# Substitutions in a nanobody against a tail assembly chaperone

The target was the tail assembly chaperone E/41/14-like protein from Pseudomonadota.

Target sequence: MTTPTSKTIMLDTPIKRGQQTINEVTVRKPNAGELRGLSLSSLLTLDVNELGKLLPRITTPILHEPDIQQLDPADLVELGTGAISFFVKKDKQEALSPTA

Starting nanobody, numbered sequentially along its chain: EVQLVESGGGLVQAGGSLRLSCAASGFTLSKALTTWYRQAPGKEREWVAAISINGLTLYADSVKGRFTISRDNSKNTVYLQMNSLKPEDTAVYYCNVYREVGPFELDGYWGQGTQVTVSS

In silico complex, binder last:
């Protein structure tokens, strides 16, 4: 019922950076400055270059653009949809409640 | 009113084919990101395929080469053509749609799911 401001996503294919292995990534709701140069229409393309602009700004641990370019497609989609899901309007979701 | 209607599931023998449909009313799928997921018994929901607003298609490795996602804008419907089906494809398949409704504002919808059962 609450609108979360972050999501933790378990990667299907862990990222290795030197001796570090990243198995999960937390994506948080972007603030206005983090959306600079982006639009929902560009993000809805799931273009790896567009997601490569956004995800480094909002992921923990930080995913750098090279990491994003090499993501397993399932992980790219889950991270991308996780990020854009923060823009779903909550009151419209509540309007679909079936309880009389 | 916005609706997503999924159809096309059923029982099929291994090696067979099915085509799933996700038909929308109340909005245009060509302006939406449509994603197919599946969930097998006892497993977490798994991404299968996506078609973006500009028509980019993406597939999970487990289905690449066997499944094809497509969109027919004249029917406002997204399809998942599933060929060479295997028992491990058995799952409830869901379509999920995100569409932009304002500056950084989305509507999100899930279908109720359609069962696909692949017997050996």
């Amino acid at each position: 019922m609450t609108t979360p401001t972050s999501k933790t996503i378990m990667l299907d294919t862990p990222i290795k950076r030197g001796q570090q292995t990243i198995n999960e990534v937390t994506v948080r709701k972007p603030n206005a400055g983090e959306l600079r140069g982006l639009s929902l229409s560009s993000l809805l393309t799931l273009d790896v270059n567009e997601l490569g602009k956004l995800l480094p700004r909002i992921t923990t641990p930080i995913l750098h653009e090279p990491d994003i370019q090499q993501l397993d497609p399932a992980d790219l989609v889950e991270l991308g949809t996780g990020a854009i899901s923060f823009f779903v309007k909550k009151d419209k979701q509540e309007a679909l409640s079936p309880t009389a | 009113e916005v609706q997503l209607v999924e159809s096309g599931g059923g029982l099929v023998q291994a090696g067979g084919s099915l085509r799933l449909s996700c038909a929308a009313s109340g909005f245009t799928l060509s302006k939406a990101l449509t994603t197919w997921y599946r969930q097998a018994p006892g497993k977490e929901r798994e991404w299968v395929a996506a078609i973006s607003i500009n028509g980019l298609t993406l597939y999970a490795d487990s289905v690449k080469g066997r499944f094809t996602i497509s969109r027919d804008n004249s029917k406002n419907t997204v399809y998942l053509q599933m060929n060479s089906l295997k028992p491990e494809d058995t799952a409830v398949y869901y379509c999920n749609v995100y569409r932009e409704v304002g500056p950084f504002e989305l509507d999100g919808y899930w279908g109720q799911g359609t069962q696909v059962t692949v017997s050996s």

All structures and binding changes described here were computational predictions, not experimental observations.

## Trial 1

The starting nanobody, the first template, received Y to M at position 59, Y to N at 98 and F to M at 104. In CDR2, Y59 had grazed target P73. In CDR3, Y98 had contacted target T81 and V88, and F104 target L35, L38, S39, L40 and F87.

The variant was predicted to perform like the template, which was kept. M59 stayed peripheral, N98 made only faint contact, and M104 met target A32, L35 and F87. None of the three rings appeared essential.

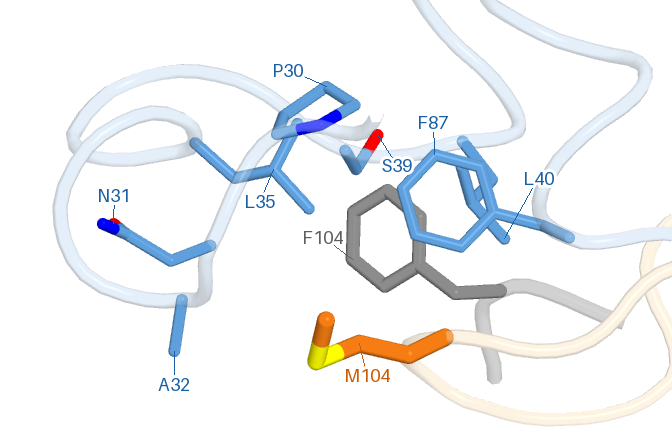
F to M at position 104 near target L35 and F87, with the old side chain gray, the new orange and target residues blue. Throughout, dashed lines are the polar contacts of just the one model drawn; some don't hold up in repeat predictions, and the text doesn't count them.

## Trial 2

Y to M at position 98 and F to T at 104 replaced the same CDR3 rings, which had rested on target V88 and F87, respectively.

The pair was judged neutral for predicted binding. M98 reached target T81, I84, S85 and V88, while T104 lost most of the ring's contacts, so the effects may have cancelled.

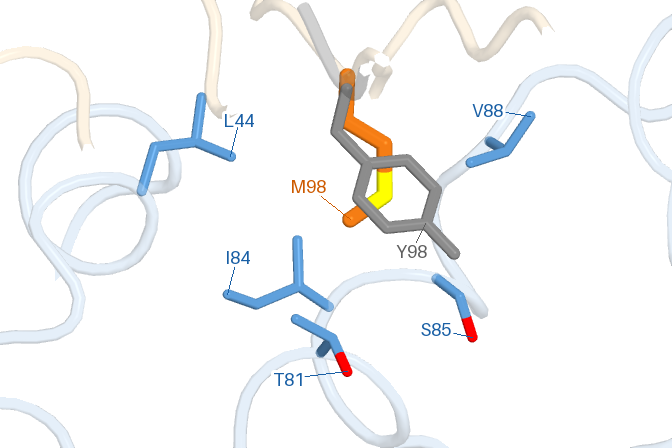
Y to M at position 98, with target T81, I84, S85 and V88.

## Trial 3

A to S at position 50 (CDR2) accompanied E to D at 100 (CDR3). A50 had brushed target L46, and E100 had leaned on target L40.

Predicted affinity came out even with the template. S50 remained marginal and the shorter D100 shifted to target S41, suggesting that both sites tolerated conservative changes.

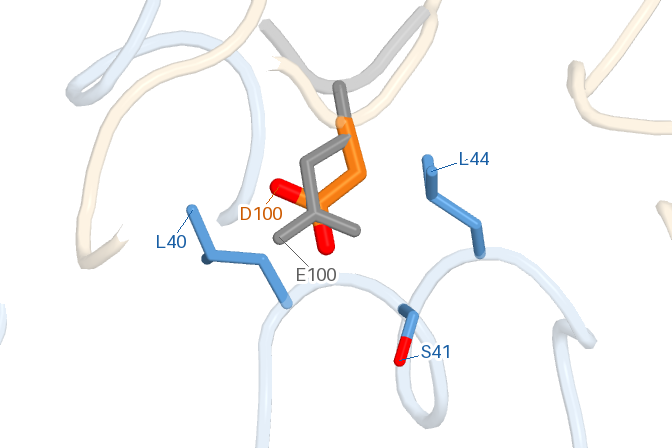
E to D at position 100, with target L40, S41 and L44.

## Trial 4

CDR3 received E to H at position 100, G to V at 102 and E to Y at 105. E100 and, faintly, G102 had touched target L40, while E105 had formed a salt bridge with target K89.

Compared with the template, the variant lost predicted affinity. It docked differently, with H100 grazing target L44, V102 free and Y105 against target S97 and P98. Losing the salt bridge or glycine's flexibility may have contributed.

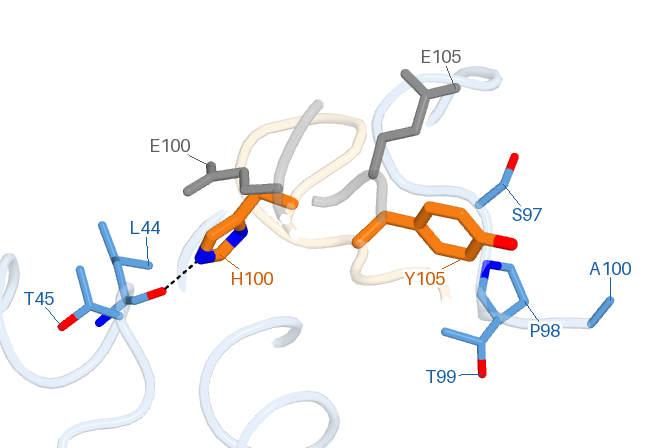
E to H at position 100 and E to Y at 105 near target L44, S97 and P98, with the old binder overlaid on the new pose.

## Trial 5

Y to F at position 98 was paired with G to E at 108, also in CDR3. Y98 had contacted target T81 and V88, and G108 had only skimmed the latter.

The predicted verdict was improved binding, and this variant became the template. F98 lay against target T81, I84, S85 and V88, and E108 against target V88. Removing the hydroxyl plausibly suited this partly hydrophobic patch, but M98 had reached the same residues without a gain, so the new side chain at 108 may also have mattered.

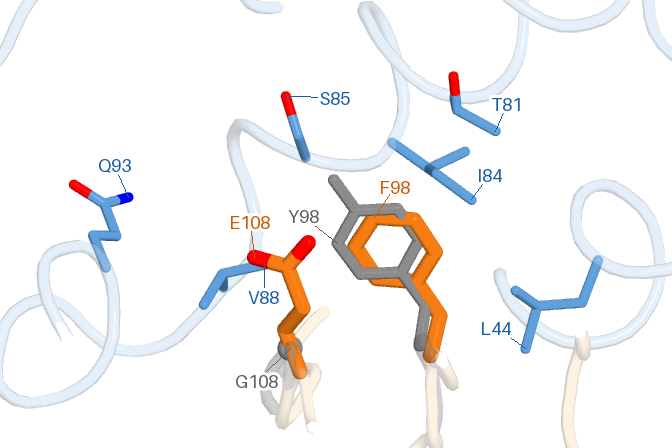
Y to F at position 98 and G to E at 108, with target T81, I84, S85 and V88.

## Trial 6

I to M at position 53 (CDR2) came with E to Q at 100. I53 had contacted target S41, L44 and T45; E100 had touched target L40 and hydrogen-bonded to the target S41 backbone.

This binder was predicted to match the template. M53 retained only target S41 and binder F104 lost contacts, but Q100 preserved glutamate's interactions, which apparently needed no charge.

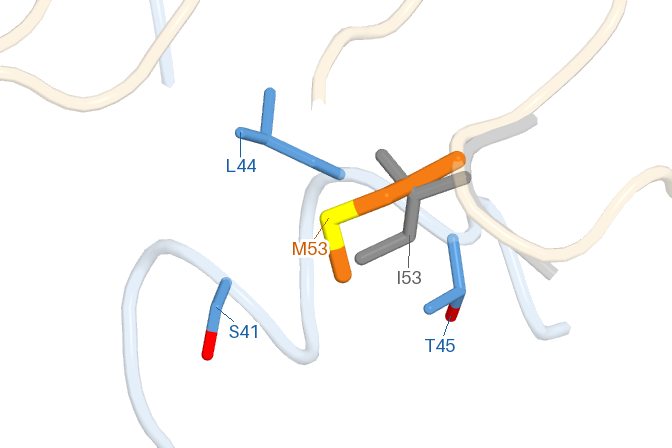
I to M at position 53, with target S41, L44 and T45.

## Trial 7

CDR3 received E to Q at position 100, P to E at 103 and D to E at 107. E100 had bonded to the target S41 backbone, P103 had lacked a stable partner, and D107 had formed a salt bridge with target K92.

The combination was a predicted winner for binding and became the template. Q100 kept the hydrogen bond, E103 brushed target L40, and E107 touched target K92 without the salt bridge. Binder F104 lost several contacts. These changes did not explain the gain, and no substitution could be credited alone.

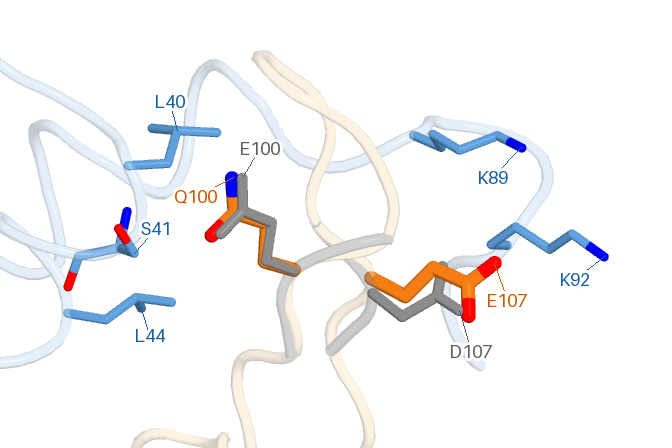
E to Q at position 100 and D to E at 107, with target S41, K89 and K92.

## Trial 8

CDR2 received S to A at position 52 and L to G at 56. S52 had hydrogen-bonded to the target T45 backbone, and L56 had grazed target T45 and L46.

Computed affinity was level with the template. A52 still touched target T45 without the bond, and G56 made no lasting contact, suggesting that the lost interactions contributed little.

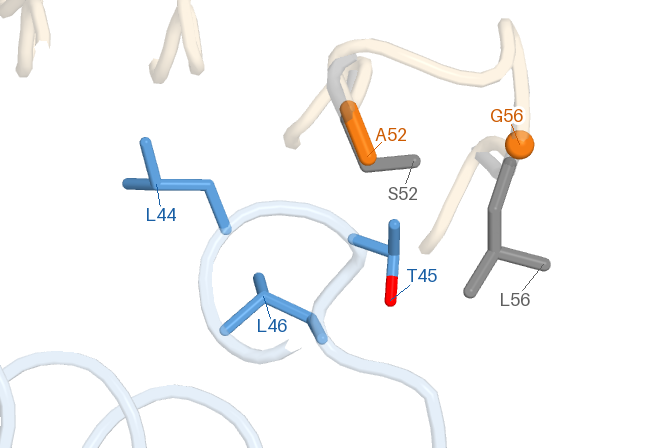
S to A at position 52 and L to G at 56, with target T45 and L46.

## Trial 9

L to D at position 106 accompanied Y to T at 109, both in CDR3. L106 had nestled among target L40, I84, F87 and V88, with backbone hydrogen bonds to target F87 and K89. Y109 had lacked a stable partner.

Relative to the template, predicted affinity fell sharply. No reliable binding arrangement emerged, plausibly because burying a carboxylate among hydrophobic side chains is costly, although that substitution was not tested alone.

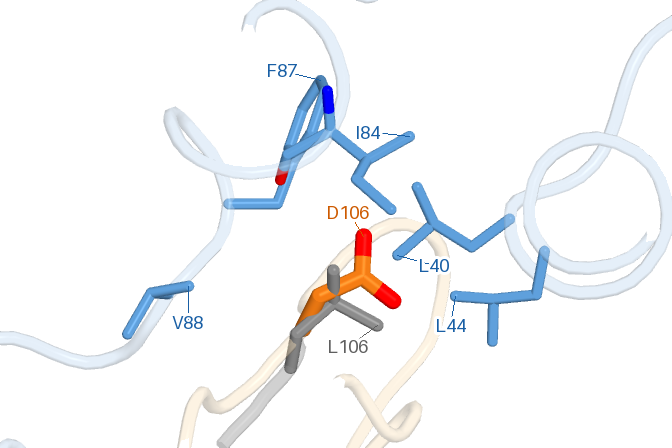
L to D at position 106, overlaid on the template's pose, with target L40, I84, F87 and V88.

## Trial 10

L to Y at position 33 (CDR1) joined Y to Q at 59. L33 had contacted target L44 and L46, and Y59 had skimmed target P73.

The predicted verdict was impaired binding. Y33 met target L46 and I84 and hydrogen-bonded to target T81, but left target L44; Q59 lost contact. Leucine may have fitted the target's leucine pair better than a bulky, polar-tipped ring.

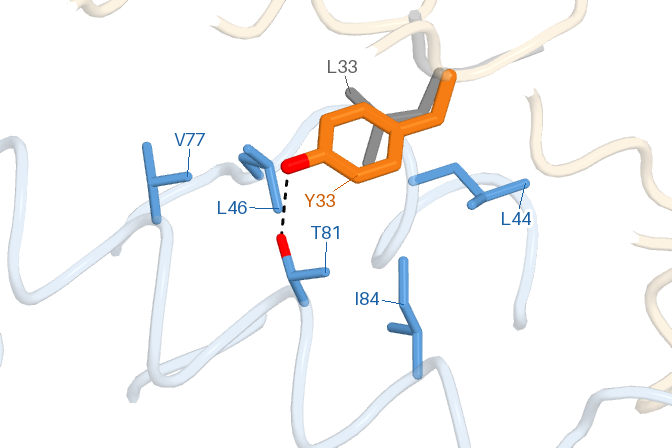
L to Y at position 33, with target L44, L46, T81 and I84.

## Trial 11

S to A at position 52 was combined with F to L at 104. S52 had bonded to target T45, while F104 in this template had rested on target L35.

The variant performed like the template in the prediction. A52 stayed against target T45 and L104 moved to target F87, apparently trading one hydrophobic contact for another.

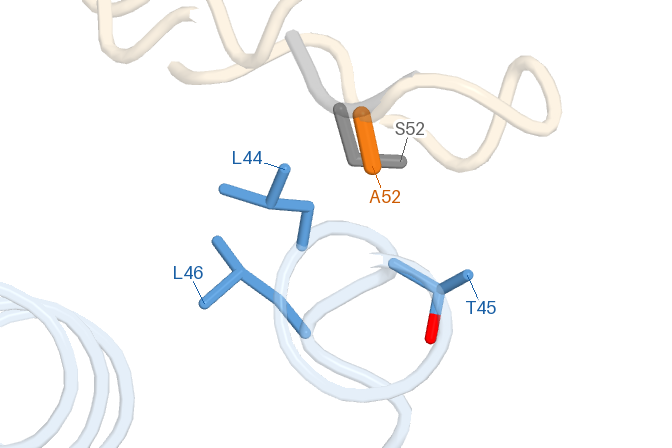
S to A at position 52, with target L44, T45 and L46.

## Trial 12

S to R at position 30 (CDR1) joined S to A at 52 and F to L at 104. S30 had lacked a stable partner, whereas S52 and F104 had met target T45 and L35, respectively.

The set rated as neutral for predicted binding. A52 still met target T45, and L104 made only light contacts. R30 engaged nothing, which probably left its charge without effect.

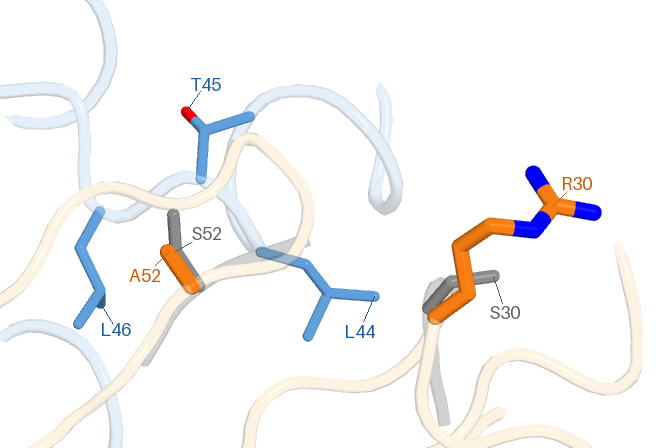
S to A at position 52 and S to R at 30, with target L44, T45 and L46.

## Trial 13

T to P at position 28 (CDR1) accompanied F to L at 104. T28 had made no lasting contact, and F104 had touched target L35.

Modelled affinity came out even with the template. P28 stayed unengaged, L104 brushed target L35, L40 and F87, and binder E107 reached target K89. The ring at 104 again seemed dispensable.

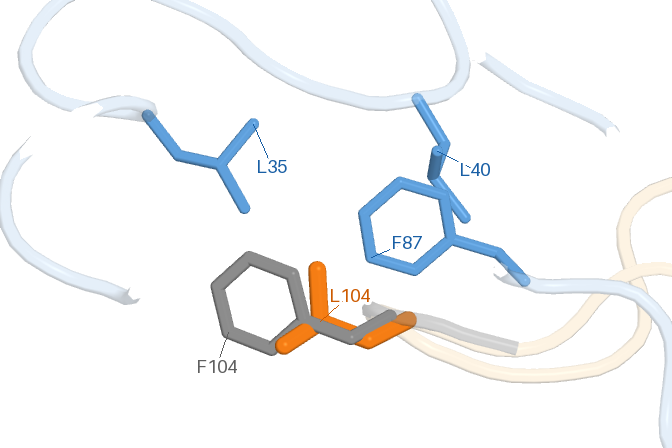
F to L at position 104, with target L35, L40 and F87.

## Trial 14

The substitutions were S to W at position 52, L to Y at 56 and E to V at 108. S52 had bonded to target T45, L56 had grazed target T45 and L46, and E108 had contacted target V88.

Against the template, the variant showed a large loss of predicted affinity. W52 kept the bond and spread onto target L46 and V77, Y56 was free, and V108 retained target V88. However, binder L33 lost target L44 and binder I53 lost target S41. Tryptophan may have crowded its neighbors, though losing the charge at 108 could also have hurt.

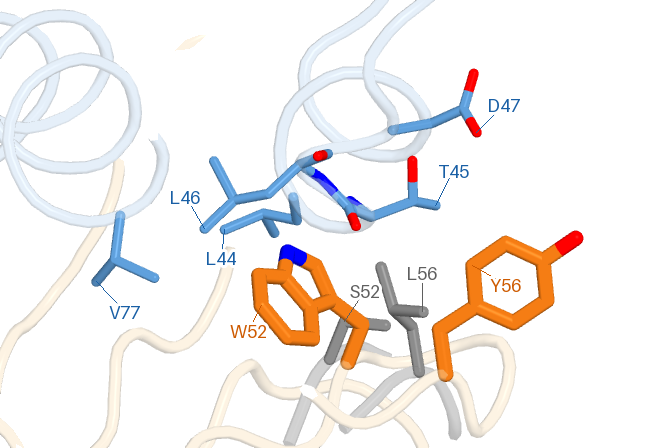
S to W at position 52 and L to Y at 56, with target T45, L46 and V77.

## Trial 15

S to G at position 52 and N to S at 54 shortened two CDR2 residues that had contacted target T45.

The predicted verdict was unchanged binding. Both contacts weakened, but binder I53 gained a backbone hydrogen bond with target L44, which perhaps compensated.

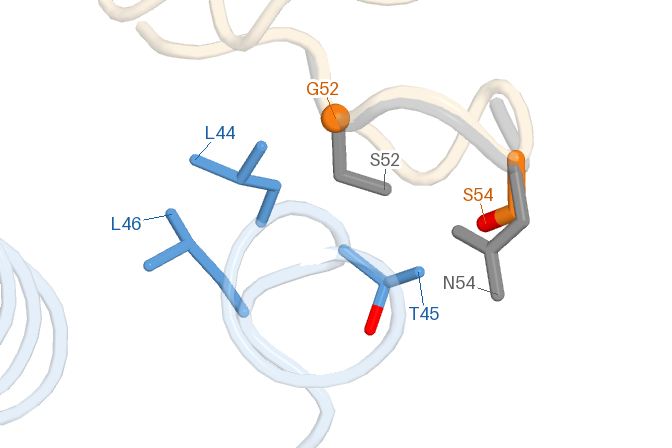
S to G at position 52 and N to S at 54, with target L44 and T45.

## Trial 16

L to S at position 33 came with E to Q at 105. L33 had lain against target L44 and L46, and E105 against target K89.

This binder was predicted to fall far short of the template. Both new residues made only glancing contacts, and binder I53 lost target S41. Serine probably covered the target leucines poorly, while glutamine gave up a charge complementary to the lysine. Either could have dominated.

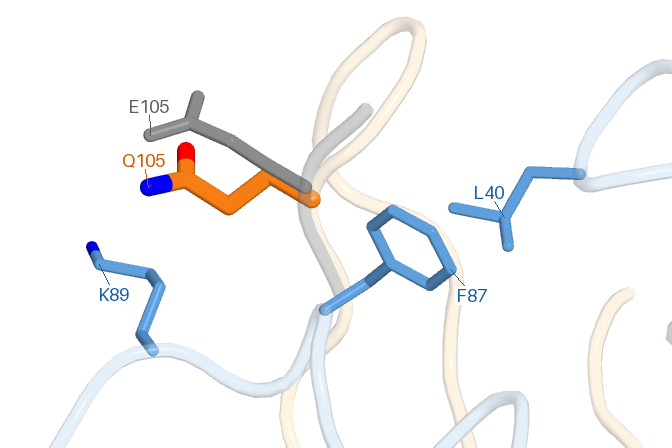
E to Q at position 105, with target L40, F87 and K89.

## Trial 17

Q to L at position 100 accompanied L to H at 106. Q100 had bonded to the target S41 backbone, and L106 had sat among target L40, I84, F87 and V88.

The pair was a heavy loser for predicted binding. The nanobody adopted another pose, with L100 grazing target L44 and H106 touching target V77 and hydrogen-bonding to target E78. As in trial 9, a polar residue at 106 may have removed an anchor, here along with the hydrogen bond at 100.

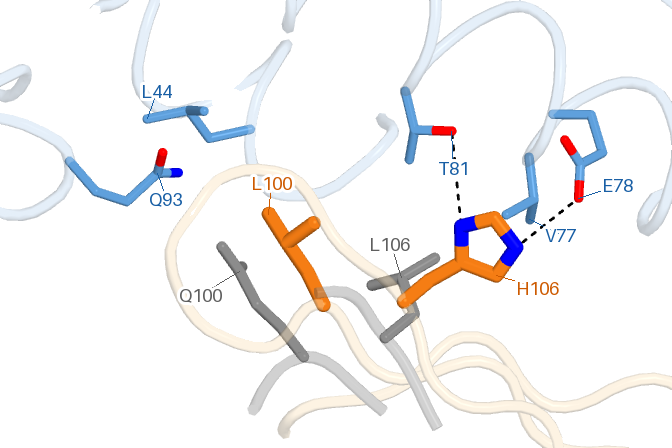
L to H at position 106 and Q to L at 100 near target L44, V77 and E78, with the old binder overlaid on the new pose.

## Trial 18

CDR3 received Q to F at position 100, F to Y at 104 and Y to R at 109. Q100 had bonded to target S41, F104 had touched target L35, and Y109 had been unengaged.

Predicted affinity came out behind the template. F100 contacted target L40, S41 and L44 without the hydrogen bond, Y104 only brushed target L40, and R109 found no partner. The added hydrophobic contact apparently did not offset what was lost.

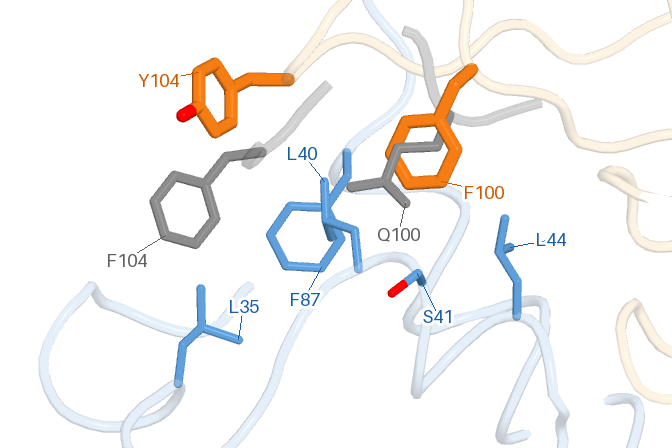
Q to F at position 100 and F to Y at 104, with target L35, L40, S41 and L44.

## What the target wants from a binder

The best design came from trial 7 and was predicted to bind far better than the starting nanobody, with moderate confidence in its modelled interface. It carried Y to F at position 98, E to Q at 100, P to E at 103, D to E at 107 and G to E at 108.

Final sequence: EVQLVESGGGLVQAGGSLRLSCAASGFTLSKALTTWYRQAPGKEREWVAAISINGLTLYADSVKGRFTISRDNSKNTVYLQMNSLKPEDTAVYYCNVFRQVGEFELEEYWGQGTQVTVSS

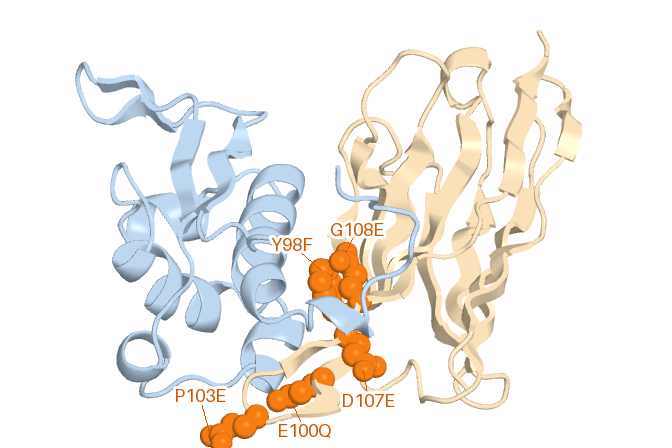
The final complex, with the target pale blue, the binder pale orange and the substituted side chains as orange spheres.

The predictions favored a hydrophobic center: binder L106 among target L40, I84, F87 and V88, secured by backbone hydrogen bonds; binder L33 against target L44 and L46; and binder F98 along target T81, I84, S85 and V88. Binder W47 and L58 covered the area around target V77 but were never varied.

Around this center, the predictions favored a polar residue at binder position 100 near target S41, a small residue at 52, and an acidic CDR3 with glutamates at 105, 107 and 108 near target K89, K92 and V88. Position 104 tolerated several side chains.

The predictions disfavored variants with polar residues at 106, serine or tyrosine at 33, tryptophan at 52, histidine or hydrophobic residues at 100, or no negative charge at 105. Each of these came with other substitutions, so their individual costs remained inferences.